An antibody Fv against a DUF4160 domain-containing protein

The binder covers a patch of the target made of a stretch of strand, one face of a helix and the loops beside them. The patch mixes hydrophobic side chains with polar and charged ones. The target is a DUF4160 domain-containing protein from Gemmatimonadota, and the sequence may be just one domain of it.

Target sequence: MVKVQDEGAFRVYVYSPPREHQPPHVHVECTRGGEVLIRLSDQDSPPSLWQNHHMNAPDAREALRIVEKHQLRFLEEWRKLHG

Starting design: VH: EVQLVESGGGLIQPGGSLRLSCAASGLTFSRKLMSWVRQAPGKGLEWVSVIWDPPVTYYADSVKGRFTISRDNSKNTLYLQMNSLRAEDTAVYYCARDLDEDDSWGQGTLVTVSS VL: DIQMTQSPSSLSASVGDRVTITCQASQDIYSSLNWYQQKPGKAPKLLIYDASKLQTGVPSRFSGSGSGTDFTFTISSLQPEDIATYYCQQGYDLKFTFGQGTRLEIK

Predicted complex (target, then binder):
Amino acid sequence: MVKVQDEGAFRVYVYSPPREHQPPHVHVECTRGGEVLIRLSDQDSPPSLWQNHHMNAPDAREALRIVEKHQLRFLEEWRKLHG
Amino acid sequence: EVQLVESGGGLIQPGGSLRLSCAASGLTFSRKLMSWVRQAPGKGLEWVSVIWDPPVTYYADSVKGRFTISRDNSKNTLYLQMNSLRAEDTAVYYCARDLDEDDSWGQGTLVTVSS
Amino acid sequence: DIQMTQSPSSLSASVGDRVTITCQASQDIYSSLNWYQQKPGKAPKLLIYDASKLQTGVPSRFSGSGSGTDFTFTISSLQPEDIATYYCQQGYDLKFTFGQGTRLEIK
Repeated sequence: MVKVQDEGAFRVYVYSPPREHQPPHVHVECTRGGEVLIRLSDQDSPPSLWQNHHMNAPDAREALRIVEKHQLRFLEEWRKLHG
Repeated sequence: EVQLVESGGGLIQPGGSLRLSCAASGLTFSRKLMSWVRQAPGKGLEWVSVIWDPPVTYYADSVKGRFTISRDNSKNTLYLQMNSLRAEDTAVYYCARDLDEDDSWGQGTLVTVSS
Repeated sequence: DIQMTQSPSSLSASVGDRVTITCQASQDIYSSLNWYQQKPGKAPKLLIYDASKLQTGVPSRFSGSGSGTDFTFTISSLQPEDIATYYCQQGYDLKFTFGQGTRLEIK
């Protein structure tokens, strides 16, 4: 996995390819706990919450905002790792 | 300006089904939590359900398994499918945006479950 | 689920009085606590979010404080138009919950 962003309490990762196909996404962890998987879209569409693993509402809101701010760069990092 | 308008309420017998709708105007729903909140006559507010994106939904225990929240972004509309209705489901049902800083509420639609 | 206990259940005060309502959460919700005003026959209206942040257009006589489990809502000088029921709501867990409400009346 590759860390693509540090932003306050949040760390964003692009994971190395599994054997199975997955839509473009990032993992966002918070120092308060929890993890969200956020699906990346294109430049004309916002990212969307794909899975929530024990992240509270305010932190999940912030995670989405961080990913929206950097979405195009995260898509480039995804494509670098996935091919 | 955001305006939320609920519809689909009415009188129904116990065991029946209703589908509530909440139409938004002046913006899209995108990226905001959307909730249903109900208020029984003379009682307090009770949160019912929330949807972020279609795969991420949460329900109050009192409605889990009977109610389904959904949204249609092309119609800018939030839905609540209510099945197996009970007398205790009688309430005004509000559509609420965000339940936080970007708060907006509809005026509610009354659901009465009675024989 | 996070239980929200609100006190008092009802309150009667005079115009100009300082009014205080409290809300207690069953677990730490940090600052994720909102306060709503509901007038008869109307939808609720957000007054305060994130425990202490005043919503746009809300008069400065309204304020909130607290963190963790204990929260306070204050009207510094009660006005006739403040007659309403007030609710706290935790916004920390995605299974949101409201307090039972405080009905405020003018003597």

All structures and binding outcomes here are computed, with each outcome drawn from scoring a predicted interface, and none is measured. Binder residues are marked VH or VL and numbered sequentially along each chain, without an antibody numbering scheme. Unmarked residues belong to the target.

In the starting model, VH Trp52 of CDR-H2 lies against Leu49 on the strand and Ala60, Arg61 and Leu64 on the helix. VH Asp53, VH Val56 and VH Tyr58 line the strand, while VH Leu33, VH Asp98 and VH Asp100 gather around Arg61. VH Arg31 reaches Pro46 and Glu68, and VL Tyr92 and VL Leu94 cover the start of the helix. Each variant is made from the best design so far and compared with it.

The first variant, VH F29L, gives a large predicted loss. Neither phenylalanine nor leucine at this CDR-H1 position makes steady contact with the target, yet the backbone hydrogen bond from VH Asp98 to Arg61 disappears. Phenylalanine here usually points into the antibody and supports the loop, so a smaller side chain may disturb the binding surface indirectly.

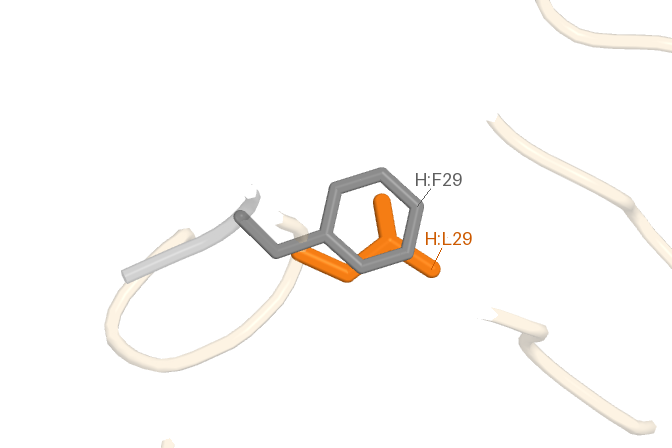
VH F29L, with no target residue close enough to draw; close-ups show the old side chain in gray, the new one in orange and target residues in blue. In every panel, a dashed line is a polar contact in that particular model; the description keeps to bonds found in a majority of the models.

With VH V56S, computed binding goes down sharply. The valine, in CDR-H2, rests against Leu49, and with serine the complex can no longer be modelled with confidence. A small polar side chain is probably a poor cover for the hydrophobic leucine.

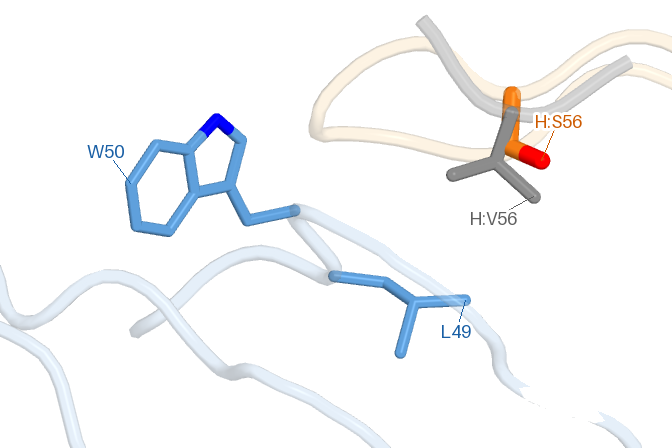
VH V56S laid onto the earlier design's pose, with Leu49 and Trp50.

The double mutation VH K32Y/P55S is superior by the score and becomes the best design so far. VH position 32, in CDR-H1, has no steady target contact as either lysine or tyrosine. In CDR-H2, VH Pro55 only grazes Trp50, whereas the serine hydrogen bonds to its backbone. Nearby, VH Asp53 gains a salt bridge with Arg39 and a hydrogen bond to Ser48. Replacing a rigid proline may let the loop settle along the strand, but neither mutation is tested alone, so the credit belongs to the pair. Both are carried forward.

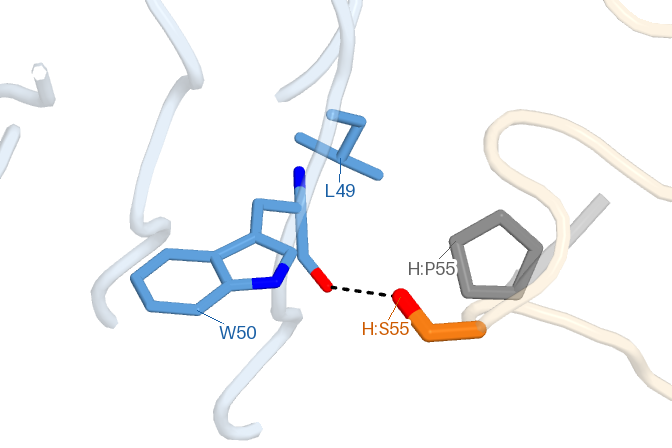
VH P55S beside Leu49 and Trp50.

VH W52I/VL G91V is a far poorer predicted binder. The tryptophan spans Leu49, Ala60 and Arg61, and the CDR-L3 glycine lies lightly against Ala57 and Pro58. The variant has no reliable predicted placement. Isoleucine may be too small to bridge strand and helix, valine may crowd the start of the helix, or both.

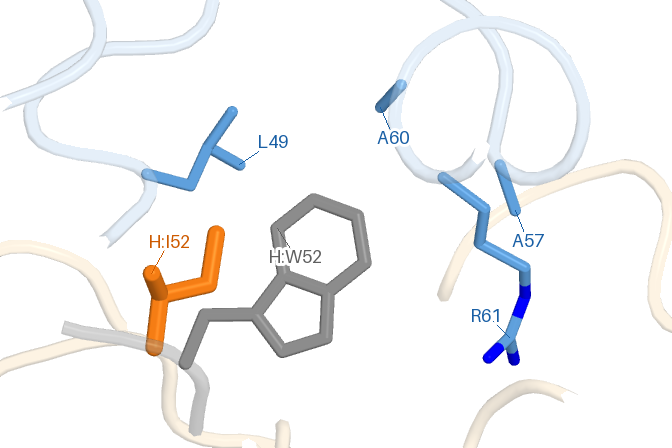
VH W52I laid onto the earlier design's pose, with Leu49, Ala57, Ala60 and Arg61.

A large predicted loss follows VL S32W. This CDR-L1 serine just brushes Pro58, and with tryptophan the binding orientation becomes uncertain. A light contact does not guarantee spare room, and the indole ring plausibly exceeds the space beside the helix.

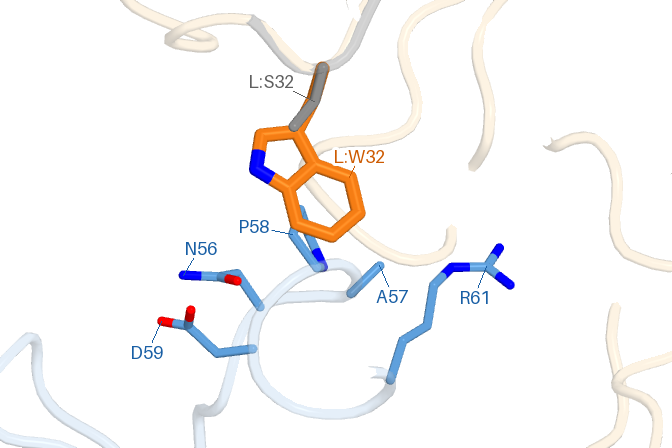
VL S32W laid onto the earlier design's pose, with Asn56, Ala57, Pro58, Asp59 and Arg61.

VH R31G/V56L is much inferior by the score. The CDR-H1 arginine lies against Pro46 and forms a salt bridge with Glu68, while the valine by now touches both Leu49 and Gln51. No trustworthy model of the new complex emerges. Glycine can supply neither of the arginine's interactions, and leucine, though still hydrophobic, has a different reach and shape from valine. Their shares of the loss cannot be separated.

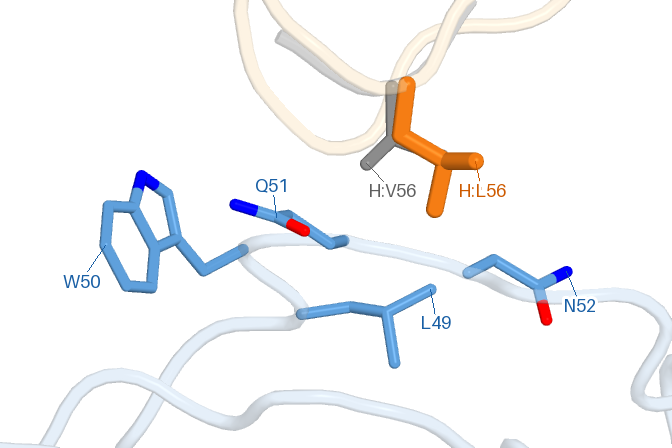
VH V56L laid onto the earlier design's pose, with Leu49, Trp50, Gln51 and Asn52.

Computed binding falls steeply for VH Y58H/VL F96L. The CDR-H2 tyrosine hydrogen bonds to Asn52, and the CDR-L3 phenylalanine makes only slight contact with Ala57 and Arg61. The variant's position on the target is unresolved. The shorter histidine may not reach Asn52, and leucine may leave a gap where VL meets VH, though either mutation could account for the result.

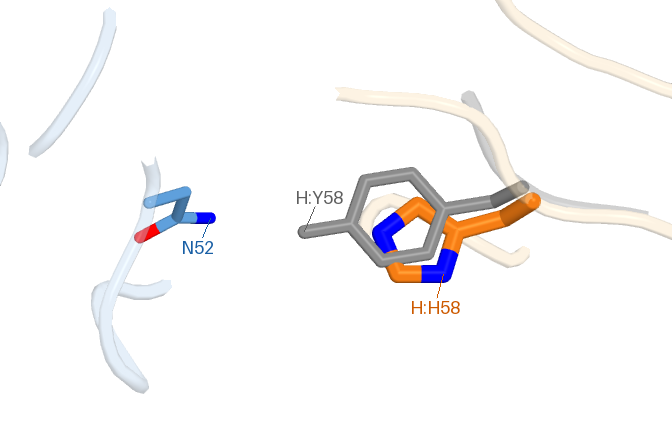
VH Y58H laid onto the earlier design's pose, with Asn52.

VH R31V/W52F also brings a large predicted loss. It alters both the contacts with Pro46 and Glu68 and the packing across Leu49, Ala60 and Arg61, and yields no dependable model. Valine cannot form a salt bridge, and phenylalanine offers less surface than tryptophan. Both VH positions have now changed in two heavy losses each, which suggests that they matter, although every case includes a second mutation.

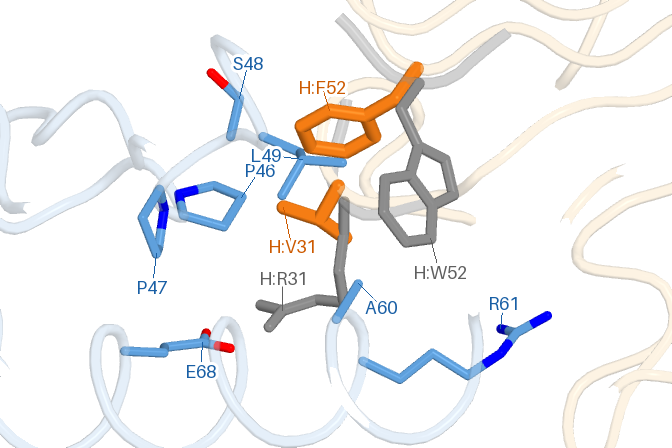
VH R31V/W52F laid onto the earlier design's pose, with Pro46, Pro47, Ser48, Leu49, Ala60, Arg61 and Glu68.

VH S55R makes a much poorer predicted binder. The serine hydrogen bonds to the Trp50 backbone, while the arginine variant cannot be placed with assurance. Proline and serine are both compact and uncharged, so arginine may be too long for this spot, or may be repelled by the nearby Arg39.

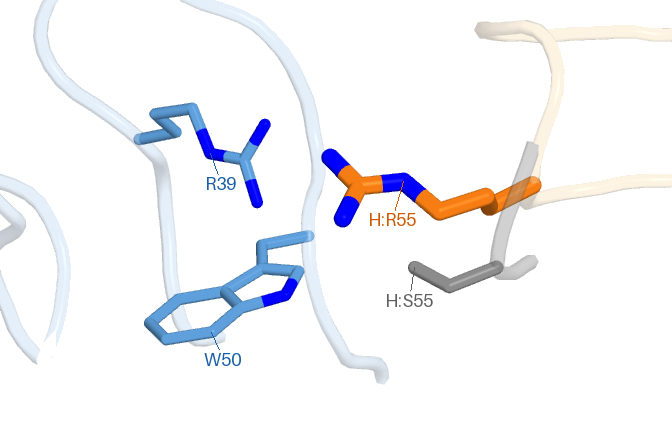
VH S55R with Arg39 and Trp50.

With VH S30Y, computed binding goes down. The CDR-H1 serine hardly reaches Pro46, whereas the tyrosine packs against it. Aromatic rings often pair well with proline, so the contacts do not explain this loss. An added contact need not improve the interface as a whole.

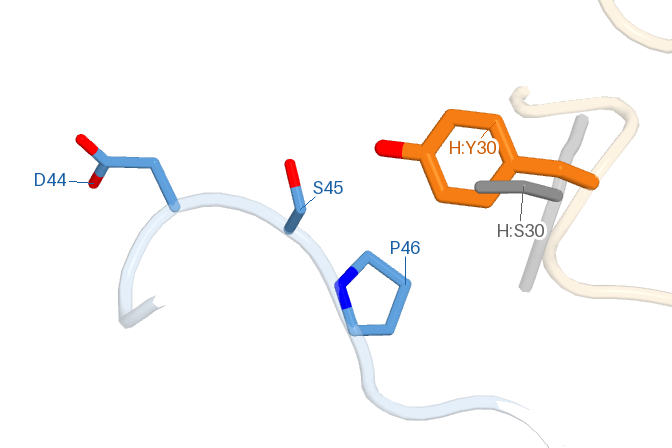
VH S30Y with Asp44, Ser45 and Pro46.

VH D100S is far inferior by the score. In the best design so far, this CDR-H3 aspartate sits against Arg61 and forms a salt bridge with it. With serine, the predicted docking is unreliable. The two side chains are both small and polar, which points to the negative charge as the likely requirement.

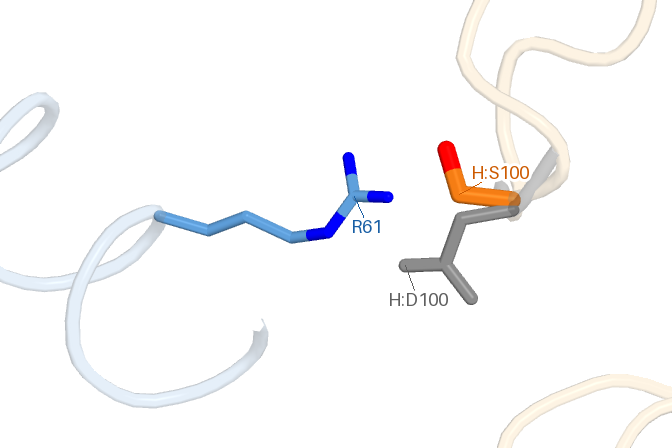
VH D100S laid onto the earlier design's pose, with Arg61.

The mutation VH L33Q produces a large predicted loss. At this stage the CDR-H1 leucine has only marginal contact with Arg61, and the same is true of glutamine. The differences appear in CDR-H2, where VH Val56 loses its contact with Gln51 and VH Tyr58 its hydrogen bond to Asn52. The leucine may provide hydrophobic support that keeps the neighboring loop in position.

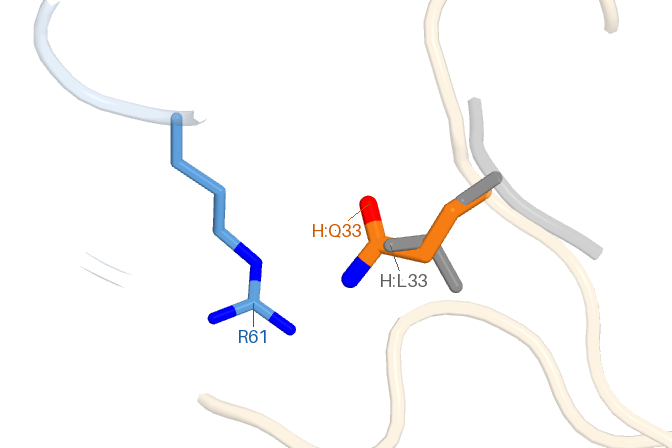
VH L33Q beside Arg61.

VH F29L/VL K95P sends computed binding far down. Neither the CDR-H1 phenylalanine nor the CDR-L3 lysine touches the target steadily, yet the variant lacks a credible modelled complex. VH F29L alone gives a large loss in the starting design and may be enough to explain this one. The effect of the proline remains unknown.

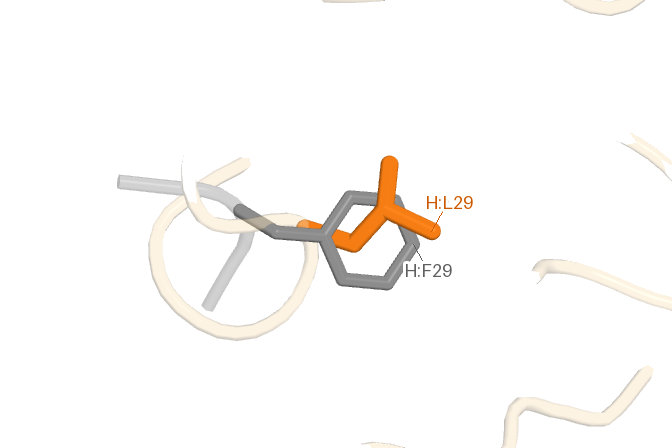
VH F29L laid onto the earlier design's pose, with no target residue close enough to draw.

VH D53G gives a predicted gain and is kept in the best design so far. The CDR-H2 aspartate forms a salt bridge with Arg39, hydrogen bonds to Ser48 and packs against Leu49 and Trp50, whereas glycine only skims Ser48 and Leu49. The hydrogen bond from VH Ser55 to Trp50 also goes, while VH Trp52 gains contact with Ala57. Glycine may free the loop to seat the tryptophan better, or spare the cost of stripping water from a carboxylate. The polar contacts that arrive with VH K32Y/P55S thus appear dispensable.

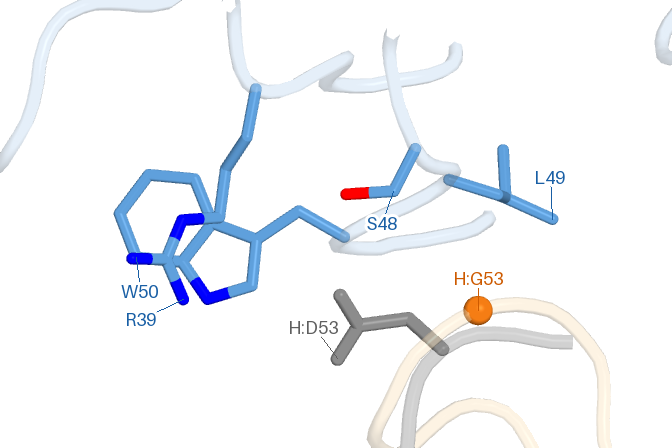
VH D53G with Arg39, Ser48, Leu49 and Trp50.

VH D98G is a poorer predicted binder. The CDR-H3 aspartate holds Arg61 by both a backbone hydrogen bond and a salt bridge, and glycine keeps only the hydrogen bond. The missing charge probably explains the loss, with the surviving backbone contact perhaps limiting it.

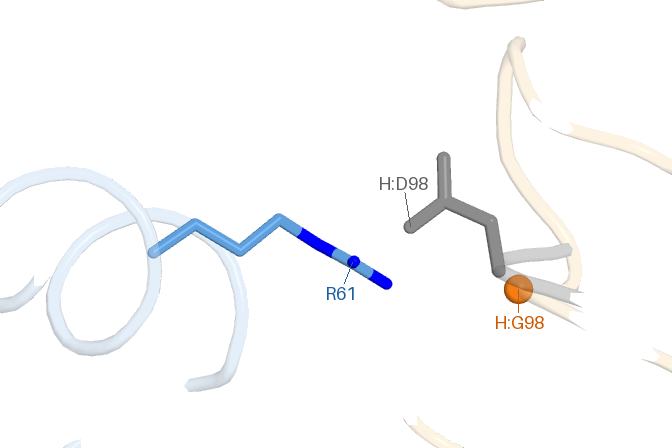
VH D98G beside Arg61.

The best design overall carries VH K32Y/D53G/P55S and leaves VL unchanged. It is a far better predicted binder than the starting design, and its interface is modelled with confidence.

Final design: VH: EVQLVESGGGLIQPGGSLRLSCAASGLTFSRYLMSWVRQAPGKGLEWVSVIWGPSVTYYADSVKGRFTISRDNSKNTLYLQMNSLRAEDTAVYYCARDLDEDDSWGQGTLVTVSS VL: DIQMTQSPSSLSASVGDRVTITCQASQDIYSSLNWYQQKPGKAPKLLIYDASKLQTGVPSRFSGSGSGTDFTFTISSLQPEDIATYYCQQGYDLKFTFGQGTRLEIK

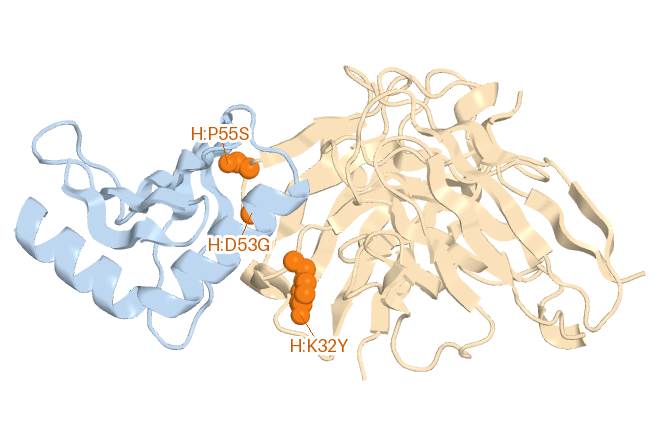
The final complex, with the target in pale blue, the binder in pale orange and the side chains that differ from the start as orange spheres.

For this target, the predictions favor two acidic side chains around Arg61, at VH Asp98 and VH Asp100, and a compact hydrophobic one, VH Val56, over Leu49. They also favor keeping the broad ring of VH Trp52 between strand and helix, the positive charge of VH Arg31 opposite Glu68, and the hydroxyl of VH Tyr58 at Asn52, though these three are tested only in double mutations. VL Tyr92 hydrogen bonds to Asn56 and the Ala57 backbone and packs against Pro58, while VL Leu94 covers Ala57; neither is varied.

Along the strand, the models prefer small residues, with glycine at VH 53 and serine at VH 55, the latter introduced together with tyrosine at VH 32. They disfavor bulky side chains at VH 30, VH 55 and VL 32, polar replacements for VH Leu33 or VH Val56, and the removal of either charge facing Arg61. They also favor retaining VH Phe29, which seems to support the interface without steadily touching the target.